The antibody in this study covers a surface of MazF, an mRNA interferase from Paenibacillus, formed mainly by an extended loop near the N terminus and a helix from further along the chain. All structures and effects described here come from computational prediction, not measurement, and real binding may differ.

Target sequence: MGLQRITTLFMRGESYWVELPDGEGSEQEGERPVLIVSNDYGNTFSPVVNVVPMTLEAKKPIPTHALIESSLGLQTVLCEQVMTVDKSRLLSKHLIFSPEDMFKVDKALFNVFFYQGS

Starting antibody Fv: VH: QVQLQETGGGLVQPGGSMKISCVTSGFTLSEYTMSWVRQSPGKGLEWVAEIQNKSKGYTTYYAPSVKGRFTVSRDDSQNMVYLQMNNLRAEDTGIYYCAQGEFGGLYFAYWGQGTTVTVSS VL: DIVLTQTPLTLPVSPGQRATISCRASQSVKYGQFSFLNWYQQKPGQPPKLLVHAASYLESGVPARFSGSGSGTDFTLTIHPVEPEDFATYYCQQVLYYPMTFGGGTKLEIK

Computed backbone of the complex, before any changes:
């Protein structure tokens, strides 16, 4: 039976298209895919989510990037550009990343916020 | 302080029509999904209708028991939500509550005191 | 439509005792990690008051003697110890699918 859900439910590991504001330098801007990295309680019971932008552009490897293969090619997840967006800014659903992929994202997010000794 | 107040209830004959209103204050109405929920001694609580916020295009949804007979609408500039009820039946009798739906209706944290609609010959 | 069946319809208890109220859904109301099942308390002449959302999350200001549990189709609201102000009617509600539905209610009465 095809029941209709009352609202869109956003989950960690899902990517969406979003309109990013104008940026400076290497900041991502324009309509871009973003990956939801906030926890699922917040994703459900908050007006906002925390996201990181993604790109298929080749980037120099750095510890704050996660490299994830997708059906569309190698994604670079730019965890240093983590941001908060209102759920209304999330446009269409894009990709769904596996738990193994999200573990790579977790490591990159850890590097963004915590000192990593060489 | 969030406040919801329903008005416009009363006695109406079967087959008749009635419009009830919900006056809101203490929040920005245009940001919220709003619902009508009714209650009767015989049927308990029943969700009736929903109207979504501006960002979701004011989309409406109805319970099967009222679809085609009831119309929910809103005027965000006047802080008003409405329920137009047509072709009323005895089973529509009850207390009608206006409720603020959080996160697209995942729970109803604020309710009005209700207005009573009695459909009787 | 998802039917919510509450049992018992009437629950007589004495203050200080445990009250256990059941809600069973005709289909799962789980999506991802959450079950979209709420609990409300209603006293005569008042609108429902939200106690619990998402099966087990207590609303701010709700006493810790209330707890919600369960997943998928089977849910429980527990009150322990029951206080005099808790005698009221309790309703479950599912909010995963249209039409949103309520249980028939459980009236908690003094024994």
């Amino acid at each position: 039976m095809g029941l209709q859900r009352i609202t869109t439910l956003f989950m960690r590991g899902e990517s969406y298209w979003v309109e990013l504001p104008d940026g400076e330098g290497s900041e991502q801007e324009g309509e871009r895919p973003v990956l939801i990295v906030s926890n699922d309680y917040g994703n459900t019971f908050s007006p906002v989510v925390n996201v990181v932008p993604m790109t298929l552009e080749a980037k120099k490897p750095i510890p704050t990037h996660a490299l994830i293969e997708s059906s569309l090619g190698l994604q670079t997840v730019l965890c240093e550009q983590v941001m908060t967006v209102d759920k209304s800014r999330l446009l269409s659903k894009h990709l769904i990343f596996s738990p193994e992929d999200m573990f790579k994202v977790d490591k990159a997010l850890f590097n963004v916020f915590f000192y990593q000794g060489s | 302080q969030v406040q919801l107040q329903e008005t416009g209830g009363g006695l109406v004959q079967p087959g008749g029509s009635m419009k009830i209103s919900c006056v809101t204050s203490g929040f920005t109405l245009s940001e919220y999904t709003m619902s009508w929920v009714r209650q009767s001694p015989g049927k308990g609580l029943e969700w009736v209708a929903e109207i979504q916020n501006k960002s979701k295009g004011y989309t409406t949804y109805y319970a099967p028991s009222v679809k085609g007979r009831f119309t929910v609408s809103r005027d965000d500039s006047q802080n008003m939500v409405y329920l137009q009820m047509n072709n009323l039946r005895a089973e529509d009798t009850g207390i009608y509550y206006c409720a603020q739906g959080e996160f697209g209706g995942l729970y109803f944290a604020y309710w009005g005191q209700g207005t009573t609609v009695t459909v009787s010959s | 439509d998802i039917v919510l069946t509450q049992t018992p319809l009437t629950l007589p208890v004495s203050p200080g005792q445990r009250a256990t109220i059941s809600c069973r859904a005709s289909q799962s109301v789980k999506y991802g990690q959450f079950s979209f099942l709420n609990w409300y308390q209603q006293k005569p002449g008042q609108p429902p008051k939200l106690l619990v959302h998402a099966a087990s999350y207590l609303e701010s200001g709700v006493p810790a003697r209330f707890s919600g549990s369960g997943s998928g189709t089977d849910f429980t609201l527990t009150i322990h110890p029951v206080e005099p102000e808790d005698f009221a009617t309790y309703y479950c509600q599912q909010v995963l699918y249209y039409p949103m539905t309520f249980g028939g209610g459980t009236k908690l009465e003094i024994k």

Residues are numbered sequentially along each chain, not by an antibody numbering scheme. Antibody residues are marked VH or VL, and unmarked residues belong to the target.

At the start, CDR-L3 runs along target residues L3 to I6 and forms backbone hydrogen bonds with them. CDR-L1, CDR-L2 and CDR-H3 gather around the helix that carries Y41, T44 and F45. Each mutant is built on the current lead, initially this starting Fv, and compared with it.

## Mutant 1: VH K56R and G104L

The VH K56R/G104L mutant is predicted to bind the target better than the starting Fv. In CDR-H2, VH K56 forms a hydrogen bond to T7, whereas the arginine makes a salt bridge with D86, an acidic partner well suited to its guanidinium group. In CDR-H3, VH G104 only grazes I6 and T7, while the leucine lies against the F45 ring.

The pose also shifts: VH F103 and Y107 leave F45, and VL F34 and F36 move onto it. Either change could account for the gain. Both are carried forward in the new lead.

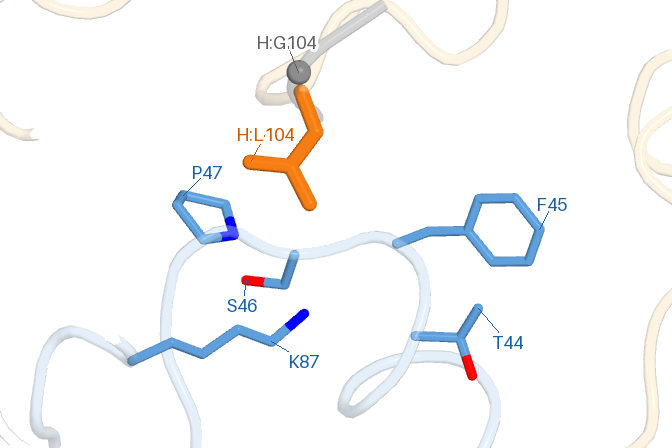
VH G104L near target T44, F45 and S46, with the old binder laid onto the new pose, the old side chain in gray, the new one in orange and target residues in blue. Only one of the repeated predictions is pictured each time, with dashes for its possible hydrogen bonds; some don't hold up in repeat predictions, and the text doesn't count them.

## Mutant 2: VL F34Y and Y97L

For VL F34Y with Y97L, the predicted affinity declines. VL F34, in CDR-L1, rests on D40, Y41, T44 and F45. Tyrosine adds a hydrogen bond to the Y41 backbone but loses D40, as does neighboring VL Q33. In CDR-L3, leucine at VL 97 trades the tyrosine's contact with Q4 for L3 and R5. New hydrogen bonds from CDR-H2 appear not to compensate, and both changes are dropped.

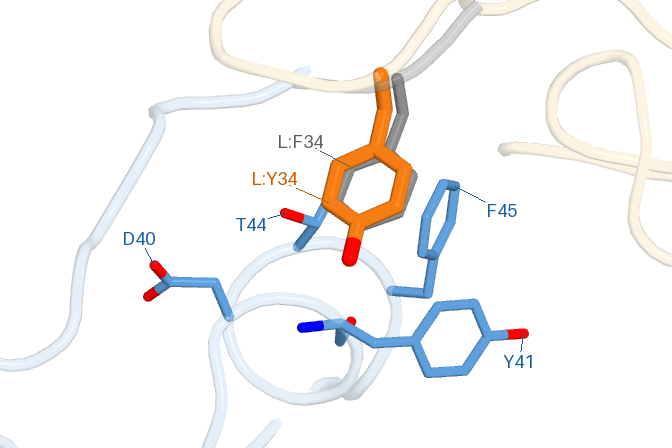
VL F34Y beside target D40, Y41, T44 and F45.

## Mutant 3: VH S55R and VL F34R

Relative to the current lead, VH S55R with VL F34R is expected to strongly disfavor complex formation. VH S55 sits at the edge of the interface near D86 and S88, and VL F34 covers the helix. The mutant cannot be placed reliably on the target, so there are no new contacts to interpret. A flexible, charged arginine may be a poor substitute for a ring on that largely hydrophobic patch.

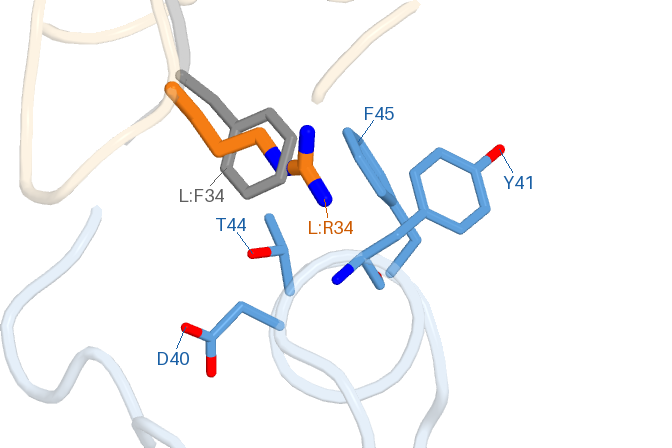
VL F34R, shown with target D40, Y41, T44 and F45.

## Mutant 4: VH G105E and VL F34Y

The VH G105E/VL F34Y mutant is modelled as a weaker binder than the current lead. This time the tyrosine keeps the phenylalanine's helix contacts and again bonds to the Y41 backbone, though VL Q33 loses its packing on D40. In CDR-H3, glutamate at VH 105 lies against I6, and the glycine's backbone hydrogen bond to R5 disappears. Losing that bond while placing a charge beside a hydrophobic residue could be costly, but the tyrosine may share the blame.

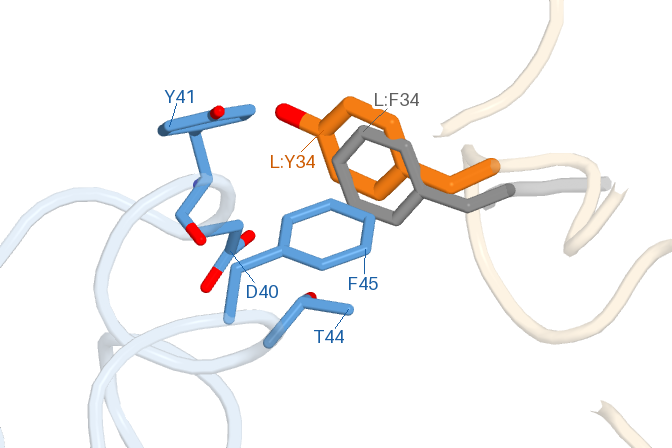
VL F34Y against target D40, Y41, T44 and F45.

## Mutant 5: VH Q52Y

With VH Q52Y, the computed affinity improves. The glutamine in CDR-H2 has no consistent contact with the target, whereas the longer, more rigid tyrosine reaches R5 and forms a hydrogen bond. VL L96 also gains packing on I6.

R5 is now held by VH Y52, a salt bridge from VH E50 and the backbone of VH G105. The likely benefit is that an idle position helps secure this arginine. The change joins VH K56R and G104L in the lead.

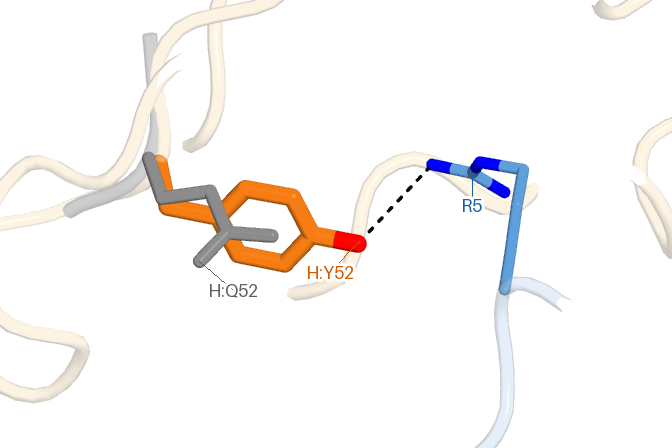
VH Q52Y and target R5.

## Mutant 6: VL Y97V

VL Y97V appears in the model to disfavor complex formation. Valine touches L3, Q4 and R5, where the tyrosine packs only on Q4. However, R5 loses its bonds to VH E50, Y52 and G105, and VH Y52 turns to the I6 backbone. The tyrosine may help hold the target loop in a register that presents R5 to VH. A local gain in contacts can thus accompany a loss elsewhere.

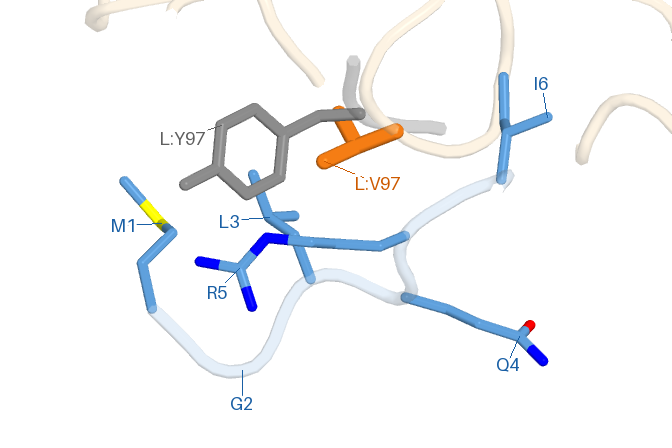
VL Y97V along the target loop from M1 to I6.

## Mutant 7: VH S55D and VL G32K

The VH S55D/VL G32K mutant is expected to bind less well than the current lead. Aspartate at VH 55 brings a negative charge close to D86, which the serine only brushes. In CDR-L1, lysine at VL 32 turns the glycine's marginal contact with L9 into packing on L9 and M11, but it approaches the positive K93. Repulsion at either site plausibly outweighs the added packing.

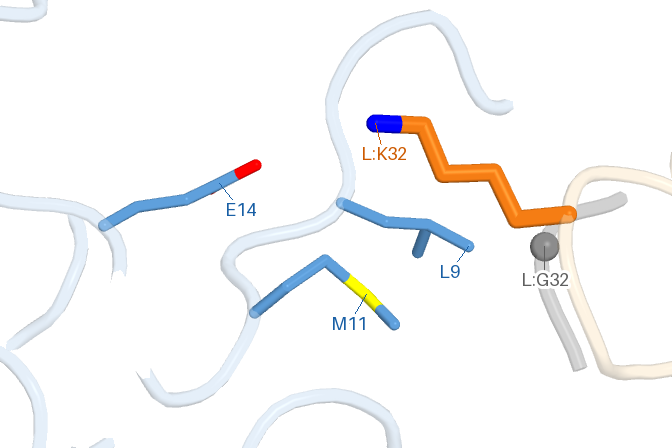
VL G32K near target L9, M11 and E14.

## Mutant 8: VL F36M

For VL F36M, the predicted affinity falls. This CDR-L1 phenylalanine spans I6 in the loop and T44 and F45 in the helix, while methionine retains only F45. VL Y31 gains hydrogen bonds to the backbone of T8 and L9, apparently without making up the difference. The broad ring seems to bridge the two target segments in a way that a slender side chain does not.

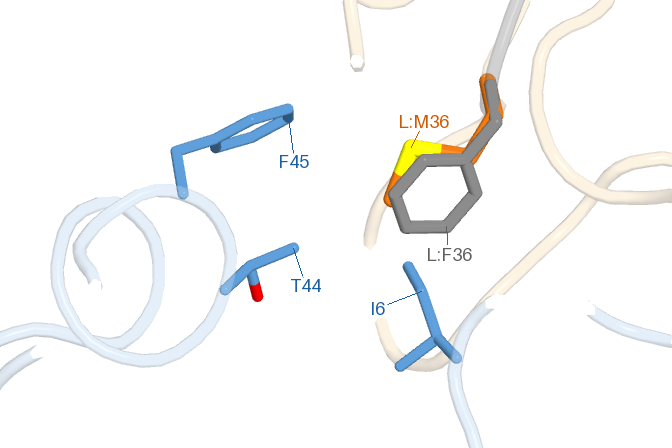
VL F36M among target I6, T44 and F45.

## Mutant 9: VH F103E

Compared with the current lead, VH F103E is predicted to leave complex formation essentially unaffected. Phenylalanine and glutamate both lie against P47 at this CDR-H3 position. Tolerance of such different chemistry suggests that the ring contributes little here. With no clear gain, the lead keeps its phenylalanine.

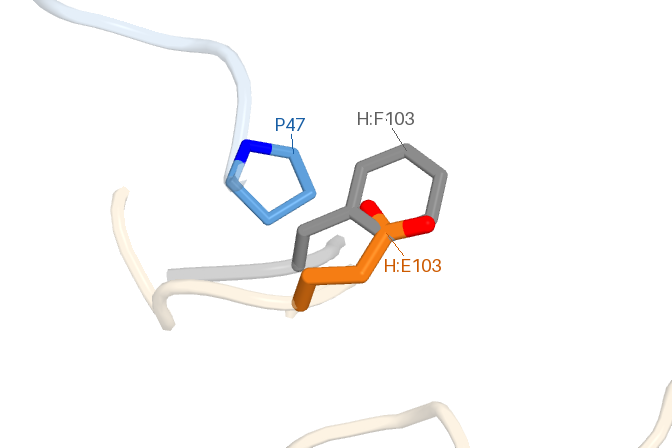
VH F103E next to target P47.

## Mutant 10: VH L104P and L106Y

The VH L104P/L106Y mutant is computed to be a poorer binder than the current lead. VH L104 by now touches the target only lightly, and proline makes no lasting contact. Tyrosine at VH 106 keeps F45 and adds T44 and a hydrogen bond to T7, but gives up the leucine's hydrophobic contact with I6. The bond from VH Y52 to R5 is also lost. Either the rigid proline or the bulkier ring may disturb the fit of CDR-H3.

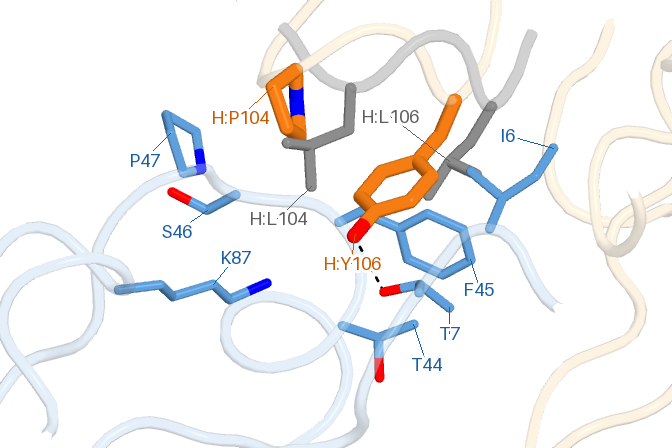
VH L104P and L106Y, with target I6, T7, T44 and F45 among the residues drawn.

## Mutant 11: VL L96T and Y97M

For VL L96T with Y97M, the modelled affinity drops. Threonine at VL 96 keeps the backbone pairing with R5 and extends it to I6, but lacks the leucine's packing on Q4 and I6. Methionine at VL 97 spreads over G2, L3 and Q4. Once more, VH Y52 releases R5. That loss and the reduced cover over I6 are both plausible causes.

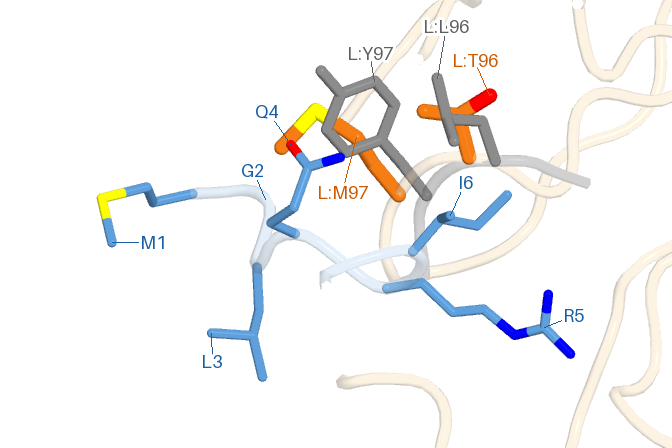
VL L96T and Y97M beside target residues M1 to I6.

## Mutant 12: VL H53M and M100Q

Relative to the current lead, VL H53M with M100Q is predicted to disfavor complex formation sharply. VL H53 is a framework residue, yet it forms a hydrogen bond to Y41 and packs against both Y41 and F45. Methionine barely reaches Y41. At VL 100 in CDR-L3, glutamine rests on R5 as the methionine does. The contacts therefore point to the lost histidine, although the two changes are not tested separately.

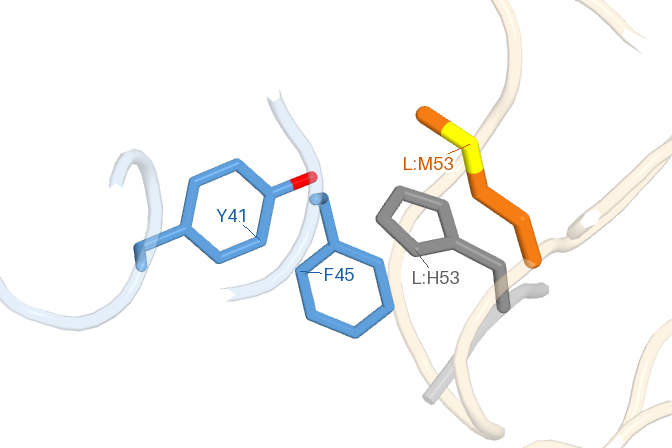
VL H53M facing target Y41 and F45.

## Mutant 13: VL F34Q and Y97H

The VL F34Q/Y97H mutant is expected to be a much weaker binder than the current lead. Glutamine at VL 34 keeps only Y41, giving up D40, T44 and F45. Histidine at VL 97 extends from Q4 to G2 and L3. VH F103 and Y107 return to F45, and VH Y52 loses its bond to R5. The antibody thus seems to weaken its hold on the helix and the loop at once.

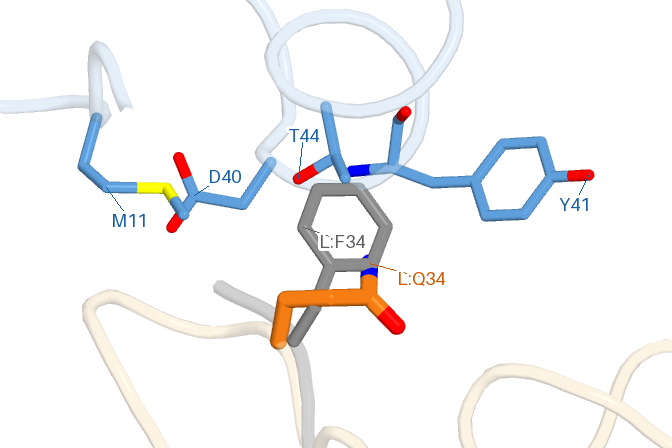
VL F34Q near target M11, D40, Y41 and T44, with the old binder laid onto the new pose.

## Mutant 14: VL Q33R and Y98S

With VL Q33R and Y98S, the predicted affinity holds about steady. In CDR-L1, arginine replaces the glutamine's hydrogen bond to D40 with a salt bridge and also reaches M11. In CDR-L3, serine loses the tyrosine's packing on L3 but keeps the backbone bond to it and the contact with R5. VL H53 slips off F45. Both changes may be neutral, or a gain may cancel a loss. Neither is carried forward.

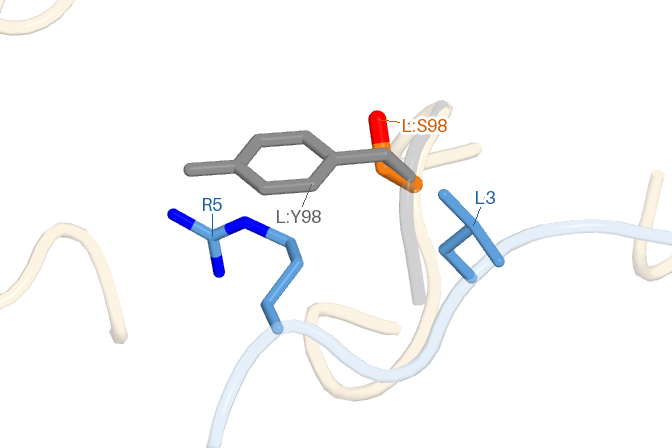
VL Y98S beside target L3 and R5.

## Mutant 15: VL F34H

In the prediction, VL F34H disfavors complex formation relative to the current lead. Histidine stays on T44 and F45 and adds a hydrogen bond to T44, but no longer covers D40 or Y41. VL Q33 also loses its hydrogen bond to D40. This single change suggests that the site values nonpolar coverage of the helix more than an extra polar bond.

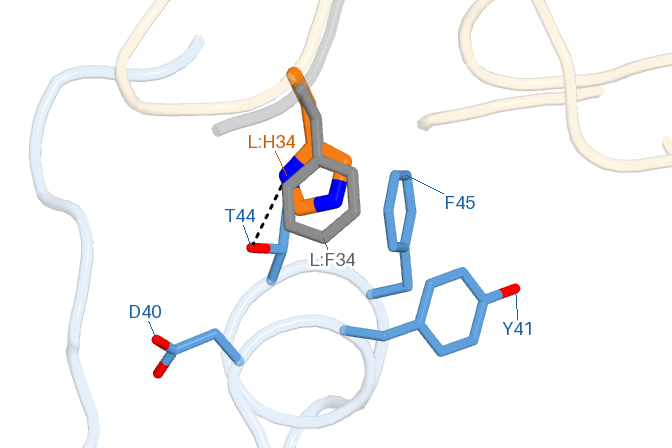
VL F34H, shown with target D40, Y41, T44 and F45.

## What the target asks of a binder

The best design overall is mutant 5, which carries VH Q52Y, K56R and G104L. It is predicted to bind far better than the starting Fv, with moderate confidence in the modelled interface.

Final antibody Fv: VH: QVQLQETGGGLVQPGGSMKISCVTSGFTLSEYTMSWVRQSPGKGLEWVAEIYNKSRGYTTYYAPSVKGRFTVSRDDSQNMVYLQMNNLRAEDTGIYYCAQGEFLGLYFAYWGQGTTVTVSS VL: DIVLTQTPLTLPVSPGQRATISCRASQSVKYGQFSFLNWYQQKPGQPPKLLVHAASYLESGVPARFSGSGSGTDFTLTIHPVEPEDFATYYCQQVLYYPMTFGGGTKLEIK

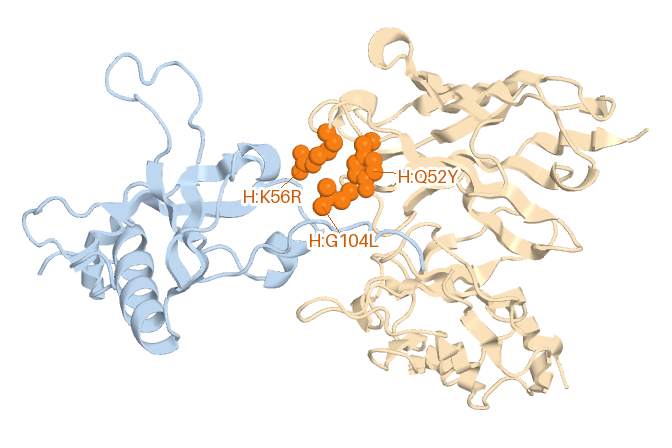
The final complex, with the target in pale blue, the binder in pale orange and side chains that differ from the start as orange spheres.

On the N-terminal loop, the predictions favor backbone pairing with CDR-L3 and a well-held R5, using an acid at VH 50, a hydrogen-bonding tyrosine at VH 52 and the backbone of glycine at VH 105. They also favor tyrosine at VL 97, since every mutant that replaces it fares worse. Leucines at VL 96 and VH 106 suit I6, though these are only changed in pairs with other residues.

On the helix, the predictions favor rings: phenylalanine at VL 34 over D40, Y41, T44 and F45, phenylalanine at VL 36 bridging to I6, and probably histidine at VL 53 bonding to Y41. Arginine at VH 56 complements D86, although its benefit cannot be separated from that of VH G104L. VH 103, and possibly VL 33 and 98, leave room for variation.

The predictions argue against more polar side chains at VL 34, like charges near D86 or K93, and new contacts that come at the cost of the bonds to R5.